# Designing a nanobody against Roseimicrobium dihydroneopterin aldolase

This site on dihydroneopterin aldolase from Roseimicrobium poses a problem of mixed chemistry. A binder must cover an exposed tryptophan and a stretch of helix whose small side chains offer little to grip, while accommodating the polar and charged groups around them.

Target sequence: MSGDEIHILGLEMPVRIGVPEAERAAWQTVSADITVTLACAFDKMHDELSDTLDYERAANEATALAASRPRQLLETLAADLVGHFLQDERVRAVEVLLRKRILPHTDAVAVRMRRERPGTR

Starting nanobody: QVQLQESGGGLVQPGGSLRLSCAASGRTFRVIETGWFRQAPGKGREFVASISGSGGSTDYTDSVKGRFTISRDNAKNTMYLQMNNLKPEDTATYYCARLDEDDDYPLGLTLLHWGQGTQVTVSS

Structure prediction before any mutation:
């Protein structure tokens, strides 16, 4: 089992999110940390982009998905992002951590979702 | 599928003006919400302005209100961003994007066409 991970850290994405309608109507920024485990271990690759995740494209697609529609819950955005990454059959597992800044005197509200593709036969 | 292409960027002095264009091709451009986003070096992509498919509703981020005007010409399948009184803080790559779902491919691909963008540089 490979434990090799690709990290996209601190990806800032424009979103419309919140349970109150007024909050959800305004554009906001959330931060994402995205961790991807591929089926192919790093030391089995052949130094070609096709062997790995194109992380520029992945970041752009995540940002596009985050911006694509309003959502009430961070959990919903996390689920949408996880599902998006798992459409790539090379992805064995994905974890998404979303942070939303709420008040100056508190840290952030965060949600984390991880999903693994069932084992290969 | 809708393909979007940005143009009209350039180098301007503070206080200057530029007009960006976003031309759409492929499927009908009518009745889709579109917008402008920008990305400064080392920062995330942020919302700038949006316009409804009919053109009757617009929205702007606070830092550009009163200086930027978004518009569209549906006969030409083109959206515009008029940028006046430009400031060094407006320096960024500007991207146009579709903000509603495509009938054929609703999630995951609606905003995949961030394109190459158009560079706006505001410097003295």

Numbering is sequential along each chain, with no antibody scheme applied. All structures are models, and every verdict rests on a predicted interface rather than a measured affinity.

At the start, the nanobody's framework residues Phe37 and Phe47 lie against the target's Trp27, with Phe37 also reaching Pro14 and Ala67. Framework Trp114 rests on the target helix at Asn60, Thr63 and Ala64, and hydrogen-bonds to the Asn60 backbone. Each variant is built from the best design so far, the incumbent, and compared with it.

## CDR3 at the target and beyond it

The first variant, L99I/L111S/L112V, replaces CDR3 leucines that touch the target's Trp27, Ser68 and Glu61, respectively. There is reason to expect that it makes binding much weaker, and the starting design stays. The model cannot place this variant reliably. Lost nonpolar surface and altered branching could both matter, but their effects cannot be separated.

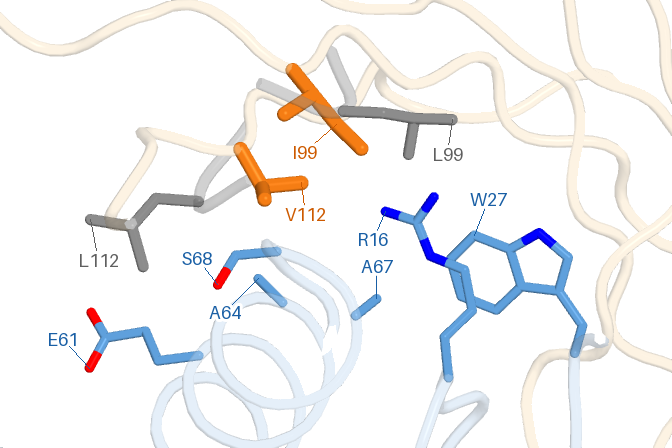
L112V and L99I are laid onto the earlier pose near the target's Trp27, Glu61 and Ser68, with old side chains gray, new ones orange and target residues blue. The close-ups each come from a single predicted structure, whose polar contacts are dashed; the text goes by what most predictions agree on, which may be fewer bonds.

L99W/L111M again replaces the leucines that meet the target's Trp27 and Ser68. Against the target, it makes for a better predicted binder and becomes the incumbent. Trp99 keeps the Trp27 contact and hydrogen-bonds to the target backbone at Ala67 and Ser68, while Met111 has no lasting contact. The pose shifts: binder Leu112 leaves Glu61 for Ala67 and Ser68, and binder Trp114 loses its hold on Asn60. An indole offers both a broad face and a hydrogen-bond donor, which plausibly suits this spot, although the substitutions are not separated here.

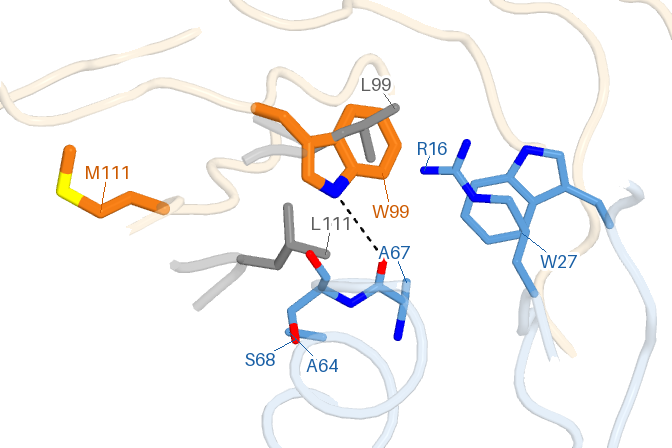
L99W and L111M are shown with the target's Arg16, Trp27, Ala64, Ala67 and Ser68.

E101L/D103Q/L107Y changes CDR3 residues that have no steady contact with the target. Relative to the incumbent, it is predicted to be a better binder, and all three substitutions are carried forward. The new side chains also stay off the target, but contacts change elsewhere. Binder Arg45 hydrogen-bonds to Asn60, and Trp114 regains its bond to that residue's backbone. Trp99 now rests against Ser68 instead of bonding to it, and binder Glu33 loses a salt bridge to the target's Arg16. Removing negative charge or reshaping the loop may help it settle, though no single substitution can be credited.

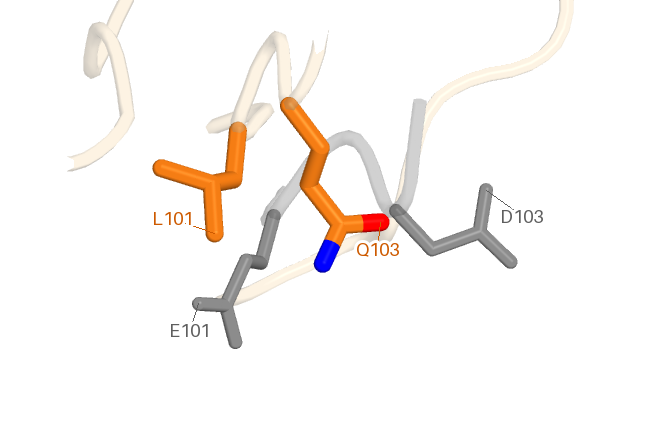
E101L and D103Q are shown, with no target residue close enough to be drawn.

## The target helix and the space beside Trp27

T110I/L112W replaces binder Thr110, which only grazes the target's Ser68, and Leu112, which now lies across Ala64, Ala67 and Ser68. There is reason to expect that binding becomes much weaker, so the incumbent stands. No dependable pose emerges. Tryptophan may fit this shallow helical surface poorly, but the loss of the threonine hydroxyl could also be responsible.

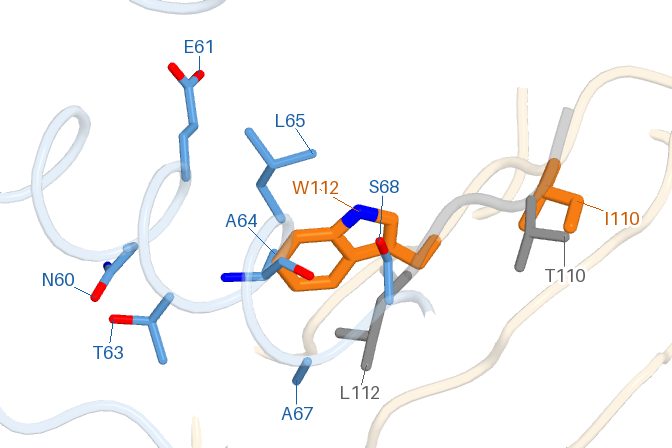
L112W and T110I are laid onto the earlier pose beside the target helix, including Ala64, Ala67 and Ser68.

W99Y/L112V changes the same leucine along with Trp99, which touches the target's Trp27 and Ser68 and bonds to the Ala67 backbone. Against the target, this makes for a far worse predicted binder and is dropped. The nanobody adopts a different pose, in which neither new residue holds a contact. Both side chains are smaller and may no longer fill the space against the helix.

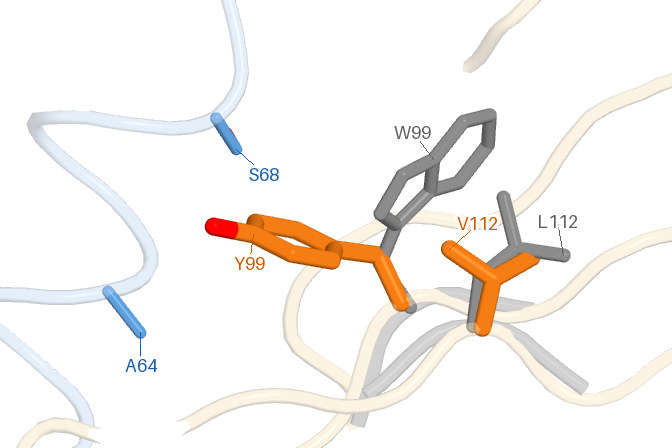
W99Y and L112V are shown near the target's Ala64 and Ser68, with the old binder laid onto the new pose.

W99Y alone tests the side chain that spans the target's Trp27, Ala67 and Ser68. Relative to the incumbent, the variant is predicted to be a far poorer binder and is set aside. Its placement is uncertain. An aromatic ring is evidently not enough: tyrosine has a narrower face and holds its donor in a different place, so it probably cannot reproduce the indole's fit.

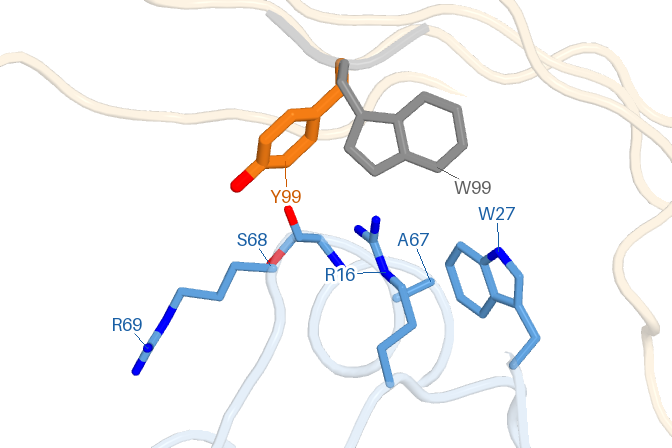
W99Y is laid onto the earlier pose near the target's Arg16, Trp27, Ala67 and Ser68.

## CDR2 and CDR3 around Trp27 and Ser68

D59T/T110V/L112F alters CDR2 Asp59, which brushes the target's Trp27, together with Thr110 beside Ser68 and Leu112 on the helix. Binding is expected to be much weaker, and none of the substitutions is kept. The model finds no convincing arrangement. A rigid phenyl ring may suit the helix less well than leucine does, but the accompanying changes leave that unproven.

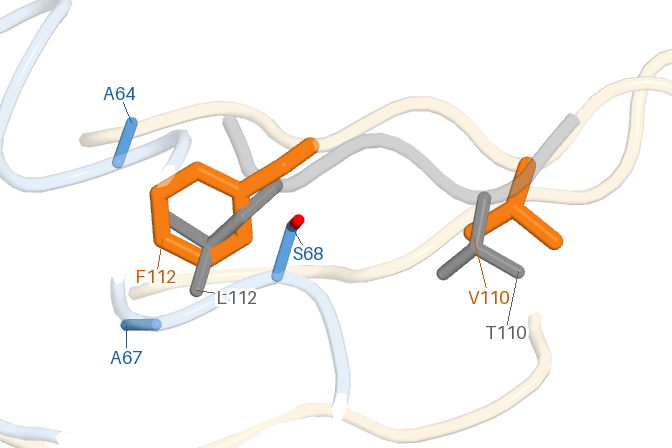
L112F and T110V are laid onto the earlier pose beside the target's Ala64, Ala67 and Ser68.

D59W/W99L/T110H restores leucine in place of the tryptophan between the target's Trp27 and helix, and puts rings where Asp59 and Thr110 lightly touch Trp27 and Ser68. Against the target, it makes for a far worse predicted binder, leaving the incumbent in place. No reliable complex is modelled. Leucine cannot supply the bond to Ala67, and the added bulk may disturb the edges of the interface.

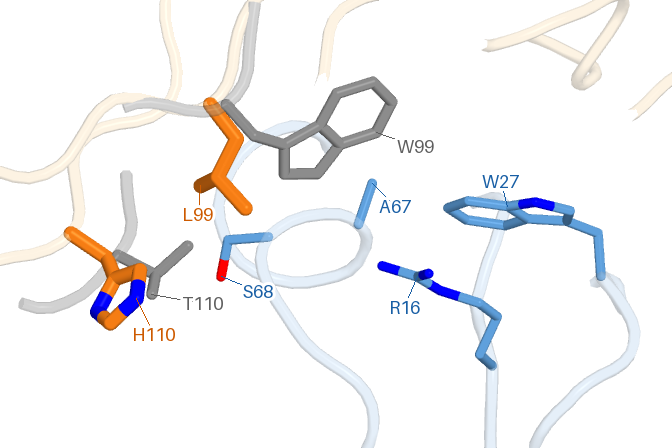
W99L and T110H are laid onto the earlier pose with the target's Arg16, Trp27, Ala67 and Ser68.

D59H/W99S replaces both of these binder neighbors of the target's Trp27, the peripheral aspartate and the closely fitted tryptophan. Relative to the incumbent, it is computed to be a far poorer binder and is discarded. The pose is unresolved. Serine can donate a hydrogen bond, but it is probably too short to span Trp27 and the helix. The histidine's contribution is unknown.

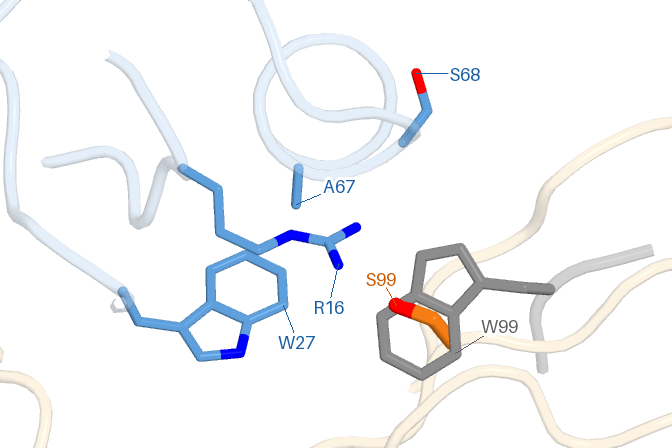
W99S is shown near the target's Arg16, Trp27, Ala67 and Ser68.

W99R/T110V/L112A changes the CDR3 residues that meet the target's Ser68, including the tryptophan against Trp27 and the leucine over Ala64 and Ala67. There is reason to expect much weaker binding, and the incumbent holds. The variant cannot be positioned with any certainty. Arginine would bring positive charge near the target's Arg16, while alanine would leave much of the helix patch uncovered. Either could contribute, as could the valine.

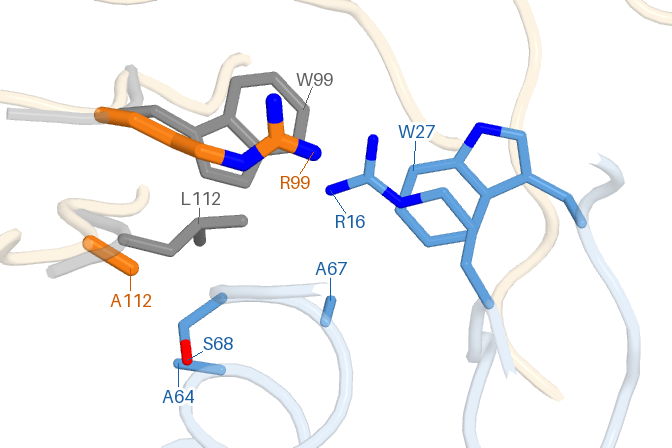
W99R and L112A are laid onto the earlier pose near the target's Arg16, Trp27, Ala64, Ala67 and Ser68.

W99L/P106D replaces the tryptophan linking the target's Trp27 to Ala67 and Ser68, along with a CDR3 proline that has no steady target contact. Against the target, it makes for a worse predicted binder and is not retained. Leu99 touches only Trp27, and Asp106 stays off the target. The pose shifts, bringing binder Met111 onto Glu61, Ala64 and Leu65, while Arg45 and Trp114 lose their bonds to Asn60 and Trp114 leaves Thr63. Leucine seems able to cover Trp27 without tying it to the helix, though losing the proline may also loosen the loop.

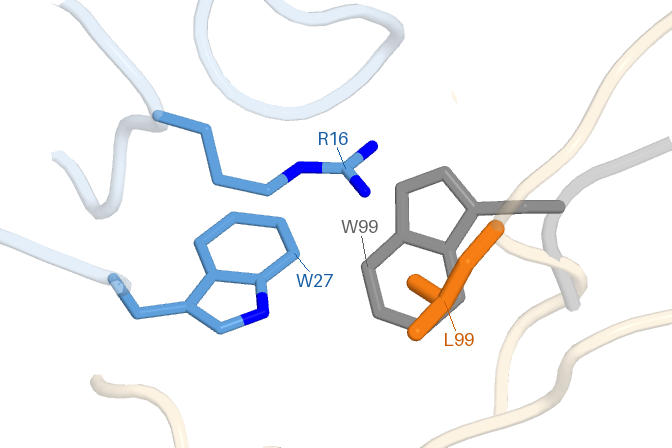
W99L is shown beside the target's Arg16 and Trp27, with the old binder laid onto the new pose.

## The periphery and the helix face

T110A trims the binder threonine that makes only glancing contact with the target's Ser68. Relative to the incumbent, it is predicted to be a far poorer binder and is dropped. No trustworthy pose remains. So slight a contact does not explain the result; the threonine may instead support the shape of CDR3.

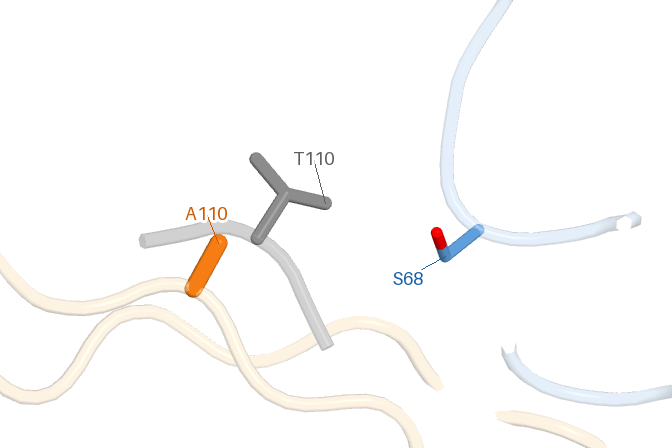
T110A is laid onto the earlier pose beside the target's Ser68.

T110D puts a charge at the same position, on the fringe of the target's Ser68. There is reason to expect that it makes binding much weaker, so threonine stays. Asp110 just reaches the target's Pro70. Binder Glu33 recovers its salt bridge to Arg16, and Trp99 its bond to the Ser68 backbone. However, the framework loses the Gly44 backbone bond to Glu12 and the Arg45 and Trp114 bonds to Asn60. Polarity alone is apparently insufficient, and threonine's combination of branching and a hydroxyl may be what the loop needs.

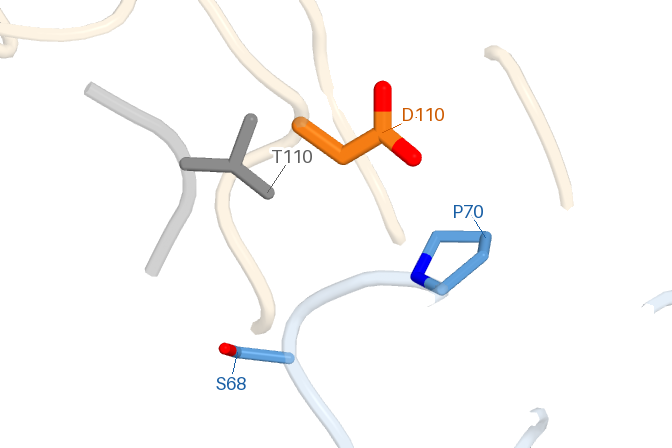
T110D is shown with the target's Ser68 and Pro70.

G53S adds a side chain to a CDR2 glycine that has no steady contact with the target. Against the target, it makes for a better predicted binder and becomes the incumbent. Ser53 makes no lasting contact either, so the contacts do not account for the gain. Serine may restrain a flexible loop.

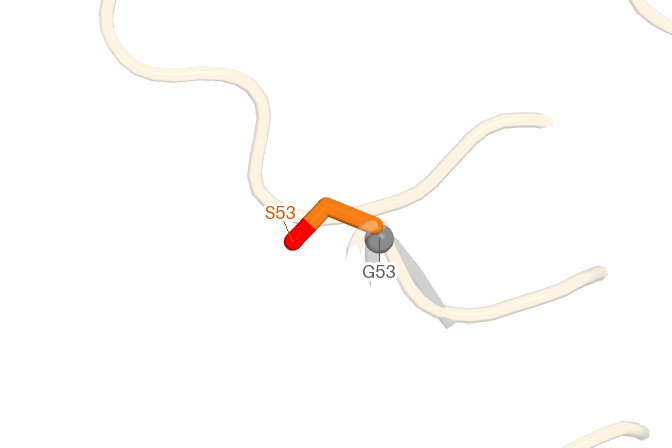
G53S is shown, with no target residue near enough to be drawn.

L112I moves a single branch in the side chain covering the target's Ala64, Ala67 and Ser68. Relative to the incumbent, it is predicted to be a far poorer binder, and leucine stays. The model yields no reliable placement. Since size and hydrophobicity are almost unchanged, shape is the likely cause: branching next to the backbone may spoil either the fit to the helix or the loop's conformation.

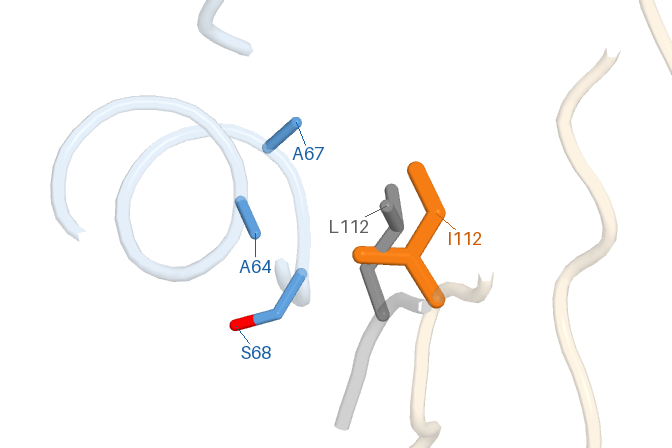
L112I is shown against the target's Ala64, Ala67 and Ser68.

## The assembled interface

The best design carries G53S/L99W/E101L/D103Q/L107Y/L111M. It is predicted to bind far better than the starting nanobody, with a confidently modelled interface.

Final nanobody: QVQLQESGGGLVQPGGSLRLSCAASGRTFRVIETGWFRQAPGKGREFVASISSSGGSTDYTDSVKGRFTISRDNAKNTMYLQMNNLKPEDTATYYCARWDLDQDYPYGLTMLHWGQGTQVTVSS

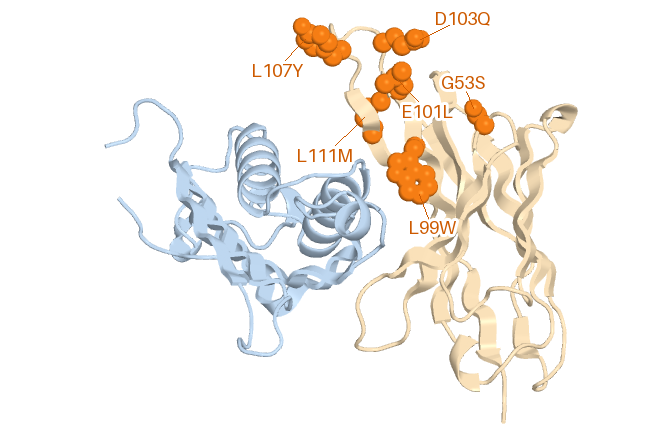
The final complex is shown with the target pale blue, the binder pale orange and the side chains that differ from the start as orange spheres.

The predictions favor nonpolar cover for the target's Trp27 and helix, secured by hydrogen bonds. Binder position 99 favors tryptophan, whose broad indole touches Trp27 and Ser68 while bonding to the Ala67 backbone. Position 112 favors leucine over Ala64, Ala67 and Ser68, and even isoleucine is a poor replacement. Position 110 favors threonine despite its slight contact.

The framework supplies the rest, although these positions are never varied. Aromatic Phe37 and Phe47 meet the target's Trp27, with Phe37 also covering Pro14. Trp114 lies along the helix and joins Arg45 in bonding to Asn60, while the Gly44 backbone bonds to Glu12.

Away from the target, the predictions favor Ser53 and, as a group, Leu101, Gln103 and Tyr107. Met111 comes along with Trp99 and has no demonstrated benefit of its own. The predictions argue against replacing Trp99 with smaller or charged residues, reshaping Leu112, or assuming that a lightly touching residue such as Thr110 is free to change.